Our target was the RxLR effector PexRD54 WY domain-containing protein from Phytophthora parasitica.

The target sequence: MVGSSSQNVAKRVEGELFKKWHLSKSNTSKDIFQNLRLYAASETLLYNPSFKTWMRYATEYGKPNPHSQTSMIGALLWYYGENLLLQMIKTAKNNTSTEKVAADLQSVLHILFTN

The starting antibody Fv, numbered sequentially along each chain: VH: EVQLQQSGPELVKPGASVKMSCKASGYTKRLLDTHWVKQKPGQGLEWIGYIWTVDREIKYNEKFKGKATLTSDKSSSTAYMELSSLTSEDSAVYYCARNRPLEYWGQGTLVTVSA VL: DIVMTQSPATLSVTPGDRVSLSCRASQSVKLELHWYRQKSHESPRLLIKYGPQLVSGIPSRFSGSGSGSDFTLSINSVEPEDVGVYYCQNIYSEPFTFGSGTKLEIK

Predicted starting complex, target first:
């Protein structure tokens, strides 16, 4: 009960944050990434709680768009590039706190570059 | 190791156009984001624009709109820049650079506009 | 356009000196500022990215500091190969303008 109630509050708070971000003038995945200063995280990006939150936003609101940099992968490639991103994914797969986010990114990256 | 090879120097007449190339060699990446930078003799660096081939996005410094045209060929890993309506003010070395940040630079293409 | 102002224009030093190069932006660029060195007759080389982040392969005598509109590149102990022109670049918003450069010379 208490654990379930805490999860529901967290979900509601995050939902309100995403609505606020989505309604803002600068609401693309790239814009939110920039506003959160995630470009400054460098090699710690995949460990960053704000990055994990940003990924969920980007997944829900920043669906891939072949004609803009509004997608999650487009934003990541813009600031980090393929080489550094792949290295960070490889490293993060060796850590239980980041292995899921690394696997998710690798899957999305694979789909993008094989299509 | 990624290397950027630019086309050779150009000697051209006022009013003509020139198209230069920037080809990645060695271990080539699928991403072809390419920035172009102008440097007049003895002067500083001017950012011209970029082409982002994943999203087919092109951005120009307003100063160079109508002067520079950026294109790319993904199959050959080559980016191109065309300069039109050349004047003596266009005499410069033109660099291509790739990745974010601009980690890989070509050797430069010297353009000399002479009557 | 964001104007990037570098000072001094020229700096003449002796090997072993500690030096600091200034870059000021006409408005905040947060941490989105890069530093390059260009040696004579060569392409620019990236030294420092996103404020203080030293690029892999660049000697640890180089460091970057600052945020917002006021940034500094420091060289702890200058070596002869450090001669060149140093540029800062705004990457916060287009156009991604460069500063006018600081020329570093060995006396």
């Amino acid at each position: 009960m208490v654990g379930s109630s805490s999860q529901n509050v967290a979900k509601r708070v995050e939902g309100e944050l995403f609505k606020k971000w989505h309604l803002s003038k600068s609401n693309t995945s790239k814009d939110i990434f920039q506003n959160l200063r995630l470009y400054a995280a460098s090699e710690t990006l995949l460990y960053n709680p704000s990055f994990k939150t940003w990924m969920r936003y980007a997944t829900e609101y920043g669906k891939p768009n072949p004609h803009s940099q509004t997608s999650m992968i487009g934003a990541l490639l813009w600031y980090y590039g393929e080489n550094l991103l792949l290295q960070m994914i490889k490293t993060a797969k060796n850590n239980t706190s980041t292995e899921k986010v690394a696997a998710d990114l690798q899957s999305v990256l694979h789909i993008l570059f094989t299509n | 190791e990624v290397q950027l090879q630019q086309s050779g120097p150009e000697l051209v007449k006022p009013g003509a156009s020139v198209k230069m190339s920037c080809k990645a060699s060695g271990y080539t990446k699928r991403l072809l984001d390419t920035h172009w930078v102008k440097q007049k003799p003895g002067q500083g660096l001017e950012w011209i624009g970029y082409i982002w081939t994943v999203d087919r996005e092109i951005k120009y410094n307003e100063k160079f709109k109508g002067k520079a045209t950026l294109t790319s060929d993904k199959s050959s890993s080559t980016a191109y820049m065309e300069l039109s309506s050349l004047t003596s003010e266009d005499s410069a070395v033109y660099y291509c650079a790739r990745n974010r940040p601009l980690e890989y630079w070509g050797q430069g293409t010297l353009v000399t506009v002479s009557a | 356009d964001i104007v990037m102002t570098q000072s001094p224009a020229t700096l003449s030093v002796t090997p072993g000196d500690r030096v600091s190069l200034s870059c000021r932006a006409s408005q905040s660029v947060k941490l989105e500022l890069h530093w390059y060195r260009q040696k004579s007759h060569e392409s620019p080389r990236l030294l420092i990215k996103y404020g203080p982040q030293l690029v892999s392969g660049i000697p640890s005598r180089f460091s970057g500091s600052g945020s917002g509109s006021d940034f500094t590149l420091s060289i702890n102990s200058v070596e002869p190969e450090d001669v060149g022109v140093y540029y800062c670049q705004n990457i916060y918003s287009e156009p991604f303008t460069f500063g006018s450069g600081t020329k570093l010379e060995i006396k």

Every structure and every change in binding that I describe was predicted, and none was measured.

## Mutant 1: heavy R100H

First came heavy R100H, in CDR-H3, and the predicted verdict was an improved binder. The arginine had rested against target Trp78. Histidine kept that contact and added a hydrogen bond to the same residue, while heavy Tyr50 gained packing and a hydrogen bond with target Gln69. A compact polar ring may have suited this spot better than a long, charged chain. This mutant became the baseline.

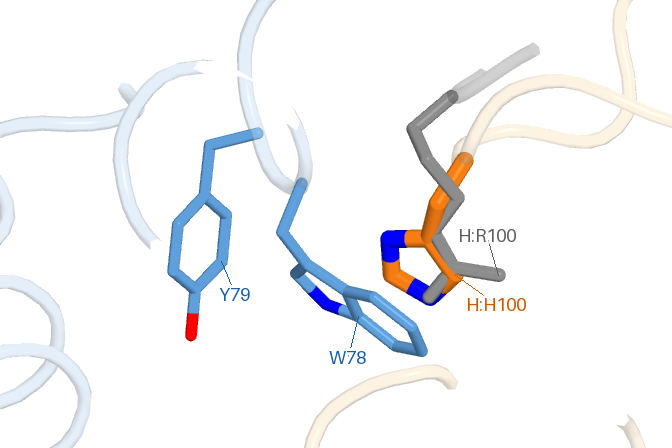
Heavy R100H beside target Trp78 and Tyr79, with the old side chain in gray, the new one in orange and the target residues in blue. Dashes in these pictures mark polar contacts in a single prediction; some don't hold up in repeat predictions, and the text doesn't count them.

## Mutant 2: heavy K29E/L31F/V54F

For heavy K29E/L31F/V54F, the computed strength of binding grew. In CDR-H2, heavy Val54 had reached only target His67, whereas phenylalanine also covered Ile73, Gly74 and Leu77, a largely nonpolar patch. In CDR-H1, heavy Lys29 had made no lasting contact. Glutamate lay against target Gly81, Glu82 and Asn83 and hydrogen-bonded to the last two, despite the like charge on Glu82. Heavy Phe31 kept the leucine's contacts with target Leu77 and Leu112 but lost Phe113.

I could not credit any one mutation, and all three went into the baseline.

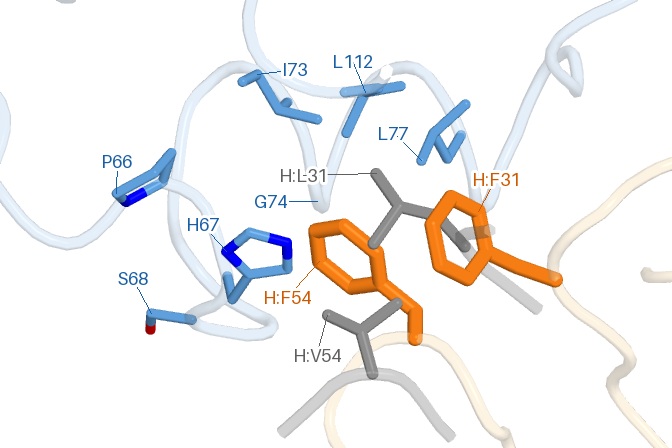
Heavy V54F and L31F among target residues including His67, Ile73, Gly74, Leu77 and Leu112.

## Mutant 3: heavy Y50L

My reading of the prediction was that heavy Y50L weakened binding. This CDR-H2 tyrosine had done two jobs, leaning on target Trp78 and hydrogen-bonding to target Gln69. Leucine still met the tryptophan but had no hydroxyl to offer, and new light-chain contacts with target Gln34 apparently did not compensate. The tyrosine stayed.

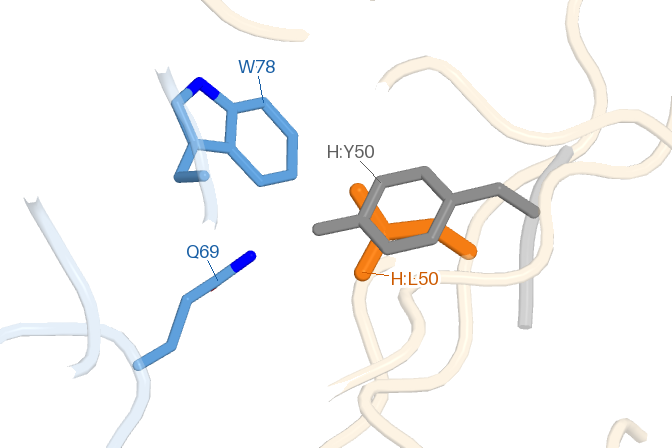
Heavy Y50L with target Gln69 and Trp78.

## Mutant 4: light K30H

Under light K30H, the modelled affinity hardly moved. The CDR-L1 lysine had hydrogen-bonded to target Asn35, while histidine only grazed target Arg37 and Tyr39. That bond was probably worth little, as is common when a flexible side chain can bond to water instead. The baseline was unchanged.

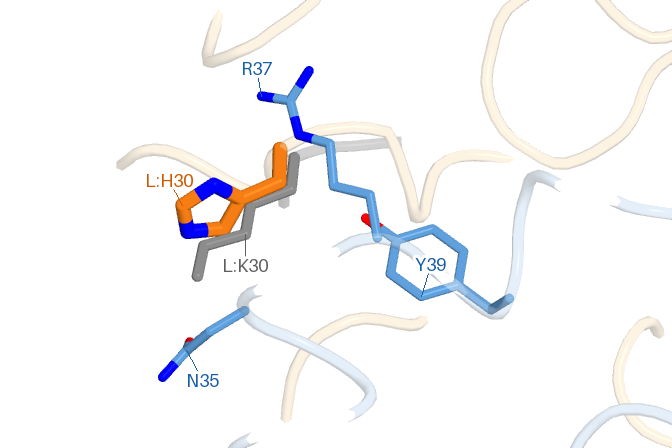
Light K30H near target Asn35, Arg37 and Tyr39.

## Mutant 5: light Y50V

Next came light Y50V, and the predicted verdict was a severely impaired binder. This tyrosine, in CDR-L2, had packed against both target Tyr39 and Tyr79. Valine reached only Tyr39, and light Gln53 also lost its hydrogen bond to the backbone of target Ala40. A short, branched side chain seemed unable to span the two rings, and it was not kept.

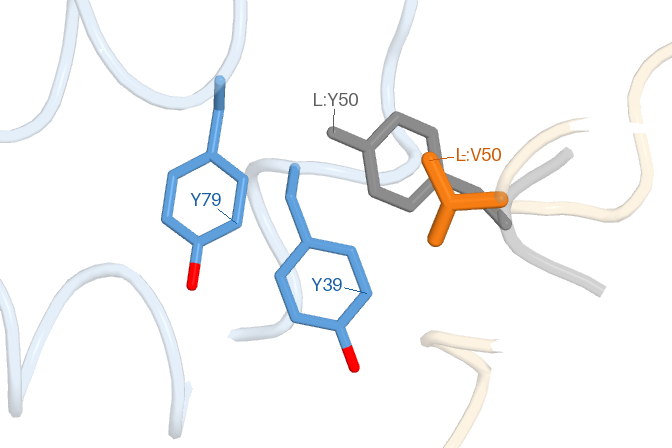
Light Y50V with target Tyr39 and Tyr79.

## Mutant 6: light E32D

For light E32D, the expected strength of binding shrank. The CDR-L1 glutamate had hydrogen-bonded to target Gln34 and Tyr79 while lying against Tyr39 and Tyr79. Aspartate bonded and packed with Tyr39 alone, and neighbouring light Leu31 lost its own hold on that residue. Since the charge was the same, I would blame the shorter reach. Glutamate remained.

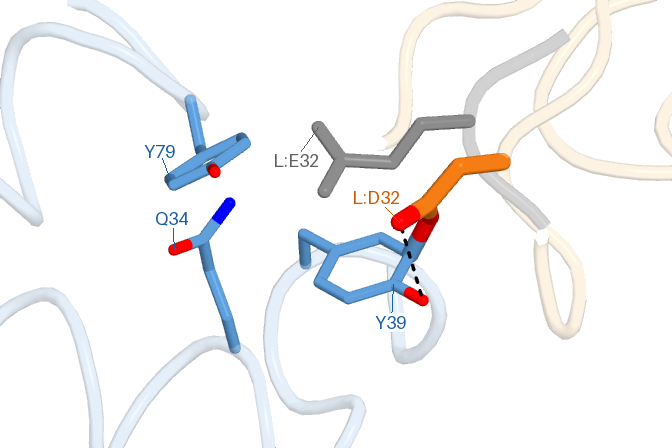
Light E32D with target Gln34, Tyr39 and Tyr79.

## Mutant 7: heavy F54L/D55N, light L31A

Going by the prediction, heavy F54L/D55N with light L31A weakened binding. Of the phenylalanine's broad patch, heavy Leu54 retained only target Leu77. Heavy Asp55 had touched target Gln69 and bonded to its backbone, but asparagine found no stable partner. Light Ala31 preserved the leucine's packing and backbone hydrogen bond with target Tyr39, so I suspected the heavy mutations, although neither was isolated. None was carried forward.

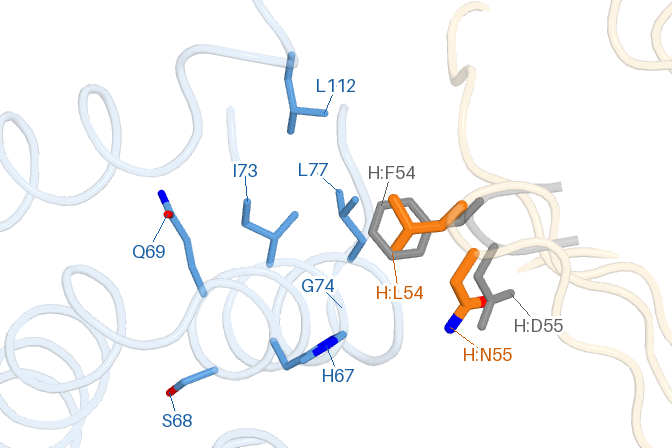
Heavy F54L/D55N with target residues including His67, Gln69, Ile73, Gly74 and Leu77.

## Mutant 8: heavy F31Y, light Y50W/Y92F

Under heavy F31Y with light Y50W/Y92F, the computed affinity stayed about level. Light Trp50 still spanned target Tyr39 and Tyr79, suggesting that another large aromatic could serve there. Heavy Tyr31 held target Leu77 but let go of Leu112. In CDR-L3, light Phe92 made a backbone hydrogen bond to target Gln34, which the tyrosine had only brushed, while light Glu32 lost its contacts with target Tyr79. Gains and losses may have cancelled, and the baseline stood.

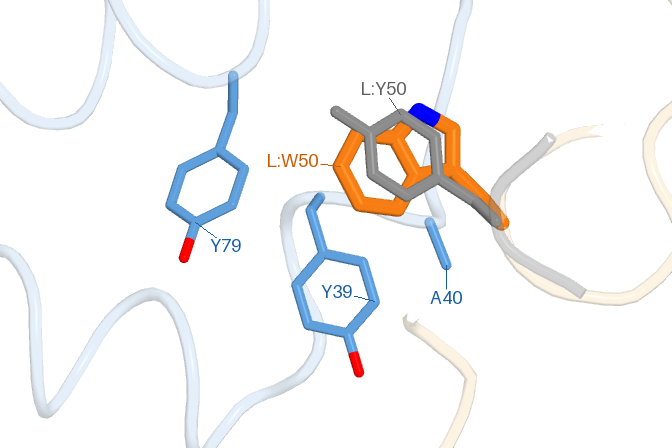
Light Y50W beside target Tyr39, Ala40 and Tyr79.

## Mutant 9: heavy Y50F/D55I, light Q53N

On heavy Y50F/D55I with light Q53N, the predicted verdict was an impaired binder. Heavy Phe50 stayed on target Trp78 but could not hydrogen-bond to Gln69. Heavy Ile55 traded the aspartate's bond to the target Gln69 backbone for packing along His67, Ser68 and Gln69. Light Asn53 kept the glutamine's bond to the backbone of target Ala40. Losing both polar links to Gln69 was a plausible cause, though the mutations came together. All were dropped.

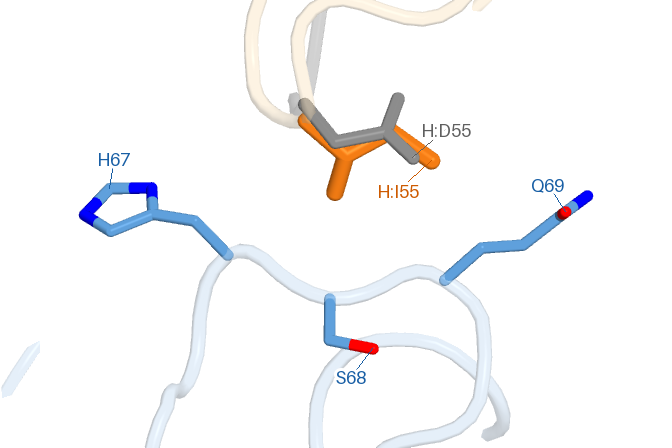
Heavy D55I alongside target His67, Ser68 and Gln69.

## Mutant 10: heavy R30F/F54E, light L31I

For heavy R30F/F54E with light L31I, the predicted strength of binding shrank sharply. The antibody could not be placed reliably on the target, so I had no new contacts to interpret. In the baseline, heavy Arg30 had formed a salt bridge with target Glu82, heavy Phe54 had covered the patch around target Leu77, and light Leu31 had held target Tyr39. Putting a carboxylate on that nonpolar patch could have been costly, but this was conjecture. The baseline was retained.

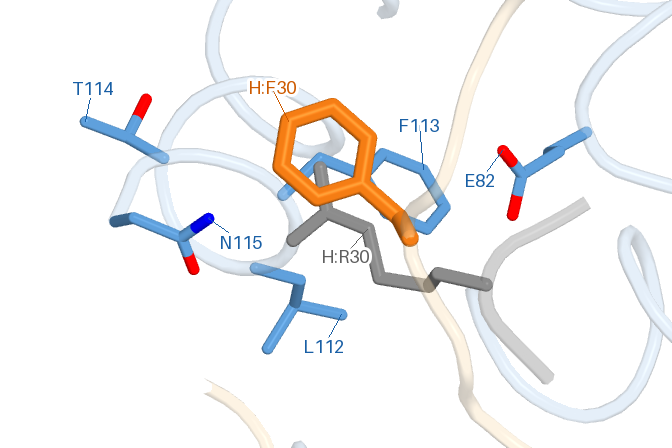
Heavy R30F with target residues including Glu82, Leu112 and Phe113.

## Mutant 11: heavy Y50Q, light L31M/Y50L

The prediction told me that heavy Y50Q with light L31M/Y50L greatly weakened binding. Heavy Gln50 held neither target Gln69 nor Trp78, both partners of the tyrosine. Light Met31 merely skimmed target Gln34 and Tyr39, without the leucine's backbone bond, and light Leu50 kept target Tyr79 but lost Tyr39. The antibody also shifted on the target, perhaps because both chains lost footholds at once. These mutations were discarded.

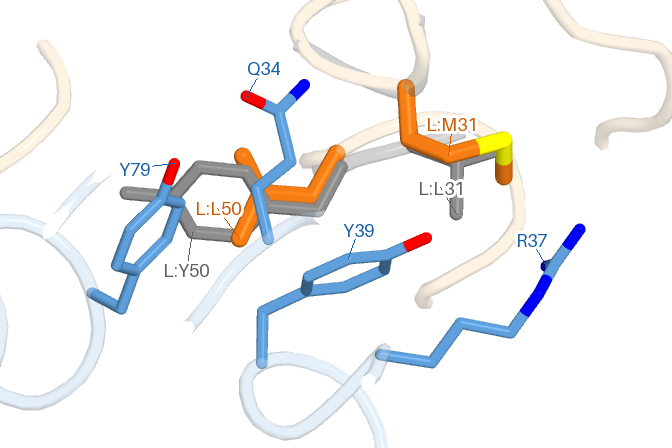
Light L31M/Y50L near target Gln34, Arg37, Tyr39 and Tyr79, with the old binder laid onto the new pose.

## Mutant 12: heavy W52Q/F54V, light Y92L

Under heavy W52Q/F54V with light Y92L, the modelled affinity fell steeply. Heavy Trp52 had lain across target Gln69, Gly74, Leu77 and Trp78, overlapping the patch under heavy Phe54. Neither replacement made a lasting contact, and nor did light Leu92. Since light Tyr92 had scarcely reached target Gln34 anyway, the loss of two broad CDR-H2 rings seemed the likelier explanation. Nothing was carried forward.

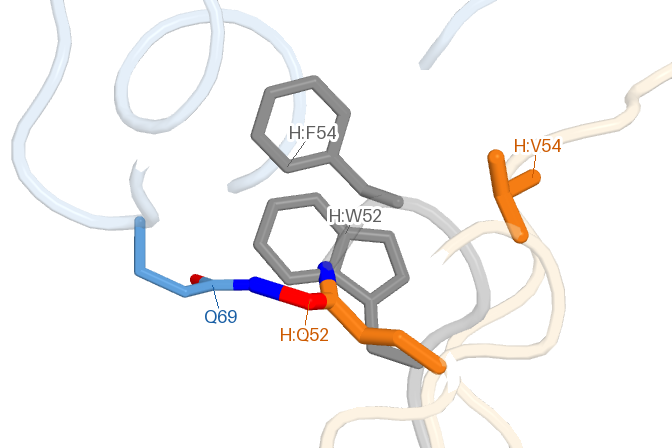
Heavy W52Q/F54V near target Gln69, with the old binder superimposed on the new pose.

## Mutant 13: light Y50L

Then came light Y50L alone, and the computed verdict was an impaired binder. Leucine touched target Tyr39 but gave up Tyr79, and across the interface heavy Trp52 and Asp55 came away from target Gln69. Whenever light position 50 had been aliphatic, it had reached only one of the two target tyrosines, which argued for a large ring. The baseline kept its tyrosine.

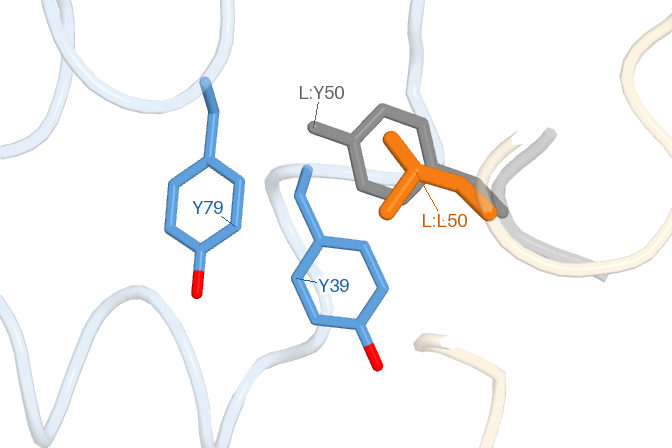
Light Y50L with target Tyr39 and Tyr79.

## Mutant 14: heavy R30T/E57Q, light K30G/V55M

For heavy R30T/E57Q with light K30G/V55M, the predicted strength of binding grew. Heavy Thr30 gave up the arginine's salt bridge to target Glu82 and its contacts with Leu112 and Phe113. Instead, it hydrogen-bonded to Glu82 through both backbone and side chain. Light Gly30 lost the lysine's bond to target Asn35, while light Glu32 and Tyr92 gained contacts with target Gln34. Heavy Gln57 lost a glancing contact with target Gln69, and light position 55 engaged the target neither before nor after.

A short hydroxyl-bearing side chain may have been cheaper to hold in place than arginine, but I could not separate the four mutations. Together they formed the new baseline.

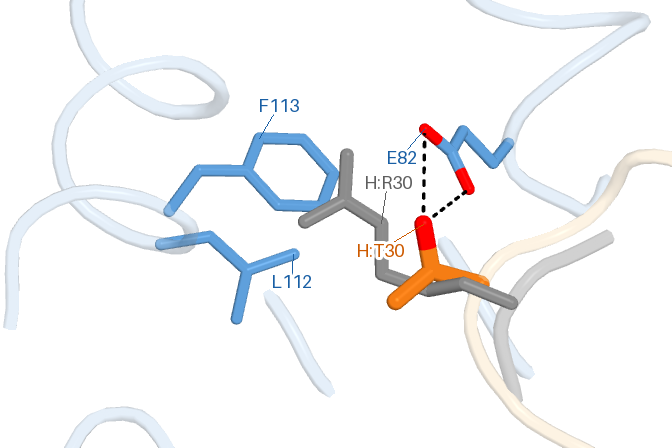
Heavy R30T with target Glu82, Leu112 and Phe113.

## Mutant 15: heavy D55S

I took from the prediction that heavy D55S left binding essentially unchanged. Serine rested against target Gln69 as aspartate had, so the negative charge appeared dispensable. Elsewhere, heavy His100 gained contacts with target Trp78 and Tyr79, while heavy Phe31 lost target Leu112. Aspartate stayed in the baseline.

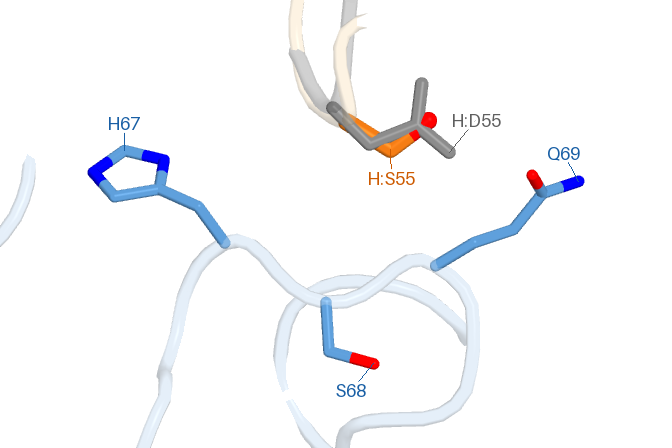
Heavy D55S beside target His67, Ser68 and Gln69.

## Mutant 16: heavy D55H

Under heavy D55H, the expected affinity dropped a long way. Histidine left target Gln69 and only grazed Thr70, the antibody shifted, and heavy Trp52 lost its packing against target Gln69 too. The ring may have fitted poorly where aspartate and serine had sat. Size was unlikely to be the whole story, since in earlier combinations asparagine had lost this contact and isoleucine had kept it. Histidine was not adopted.

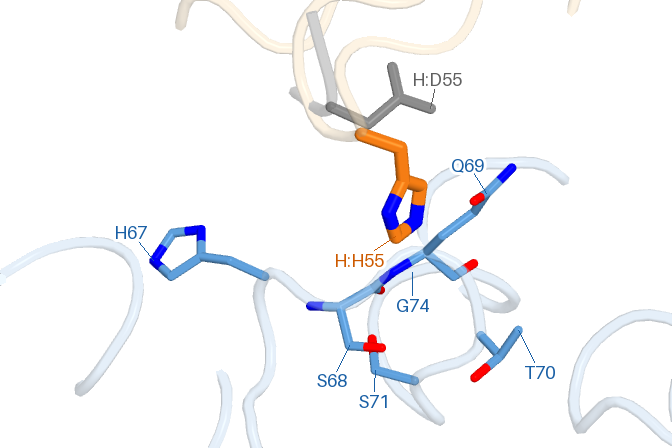
Heavy D55H among target residues including His67, Gln69, Thr70 and Gly74.

## What the target asked of a binder

The best design overall was mutant 14, carrying heavy K29E/R30T/L31F/V54F/E57Q/R100H and light K30G/V55M. It was predicted to bind far better than the starting antibody, with a confidently modelled interface.

Its sequence: VH: EVQLQQSGPELVKPGASVKMSCKASGYTETFLDTHWVKQKPGQGLEWIGYIWTFDRQIKYNEKFKGKATLTSDKSSSTAYMELSSLTSEDSAVYYCARNHPLEYWGQGTLVTVSA VL: DIVMTQSPATLSVTPGDRVSLSCRASQSVGLELHWYRQKSHESPRLLIKYGPQLMSGIPSRFSGSGSGSDFTLSINSVEPEDVGVYYCQNIYSEPFTFGSGTKLEIK

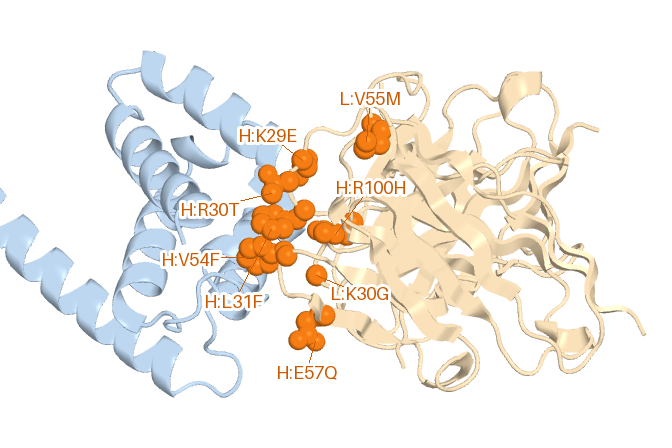
The whole final complex, with the target in pale blue, the binder in pale orange and the side chains that differ from the start as orange spheres.

So what should you take away? On the heavy chain, the predictions favored an aromatic cluster over the target helix bearing Ile73, Gly74, Leu77 and Trp78. Heavy Phe31, Trp52 and Phe54 supplied broad packing, although these positions were only ever changed in combinations. Heavy Tyr50 and His100 each paired a ring on target Trp78 with a hydrogen bond, to target Gln69 and the Trp78 backbone respectively. Around that cluster, the favored residues were polar: heavy Thr28, Glu29 and Thr30 bonding to target Glu82 and Asn83, and aspartate or serine at heavy position 55.

On the light chain, the predictions favored a large aromatic at position 50 to span target Tyr39 and Tyr79, and the full reach of glutamate at position 32. Light Leu31, Gln53, Tyr92 and Phe96 added supporting contacts, while light position 30 tolerated change.

They argued against swapping the rings at either position 50 for aliphatic side chains, shortening light Glu32, or putting histidine at heavy position 55. With less certainty, they also argued against removing the hydroxyl of heavy Tyr50 or the rings of heavy Trp52 and Phe54.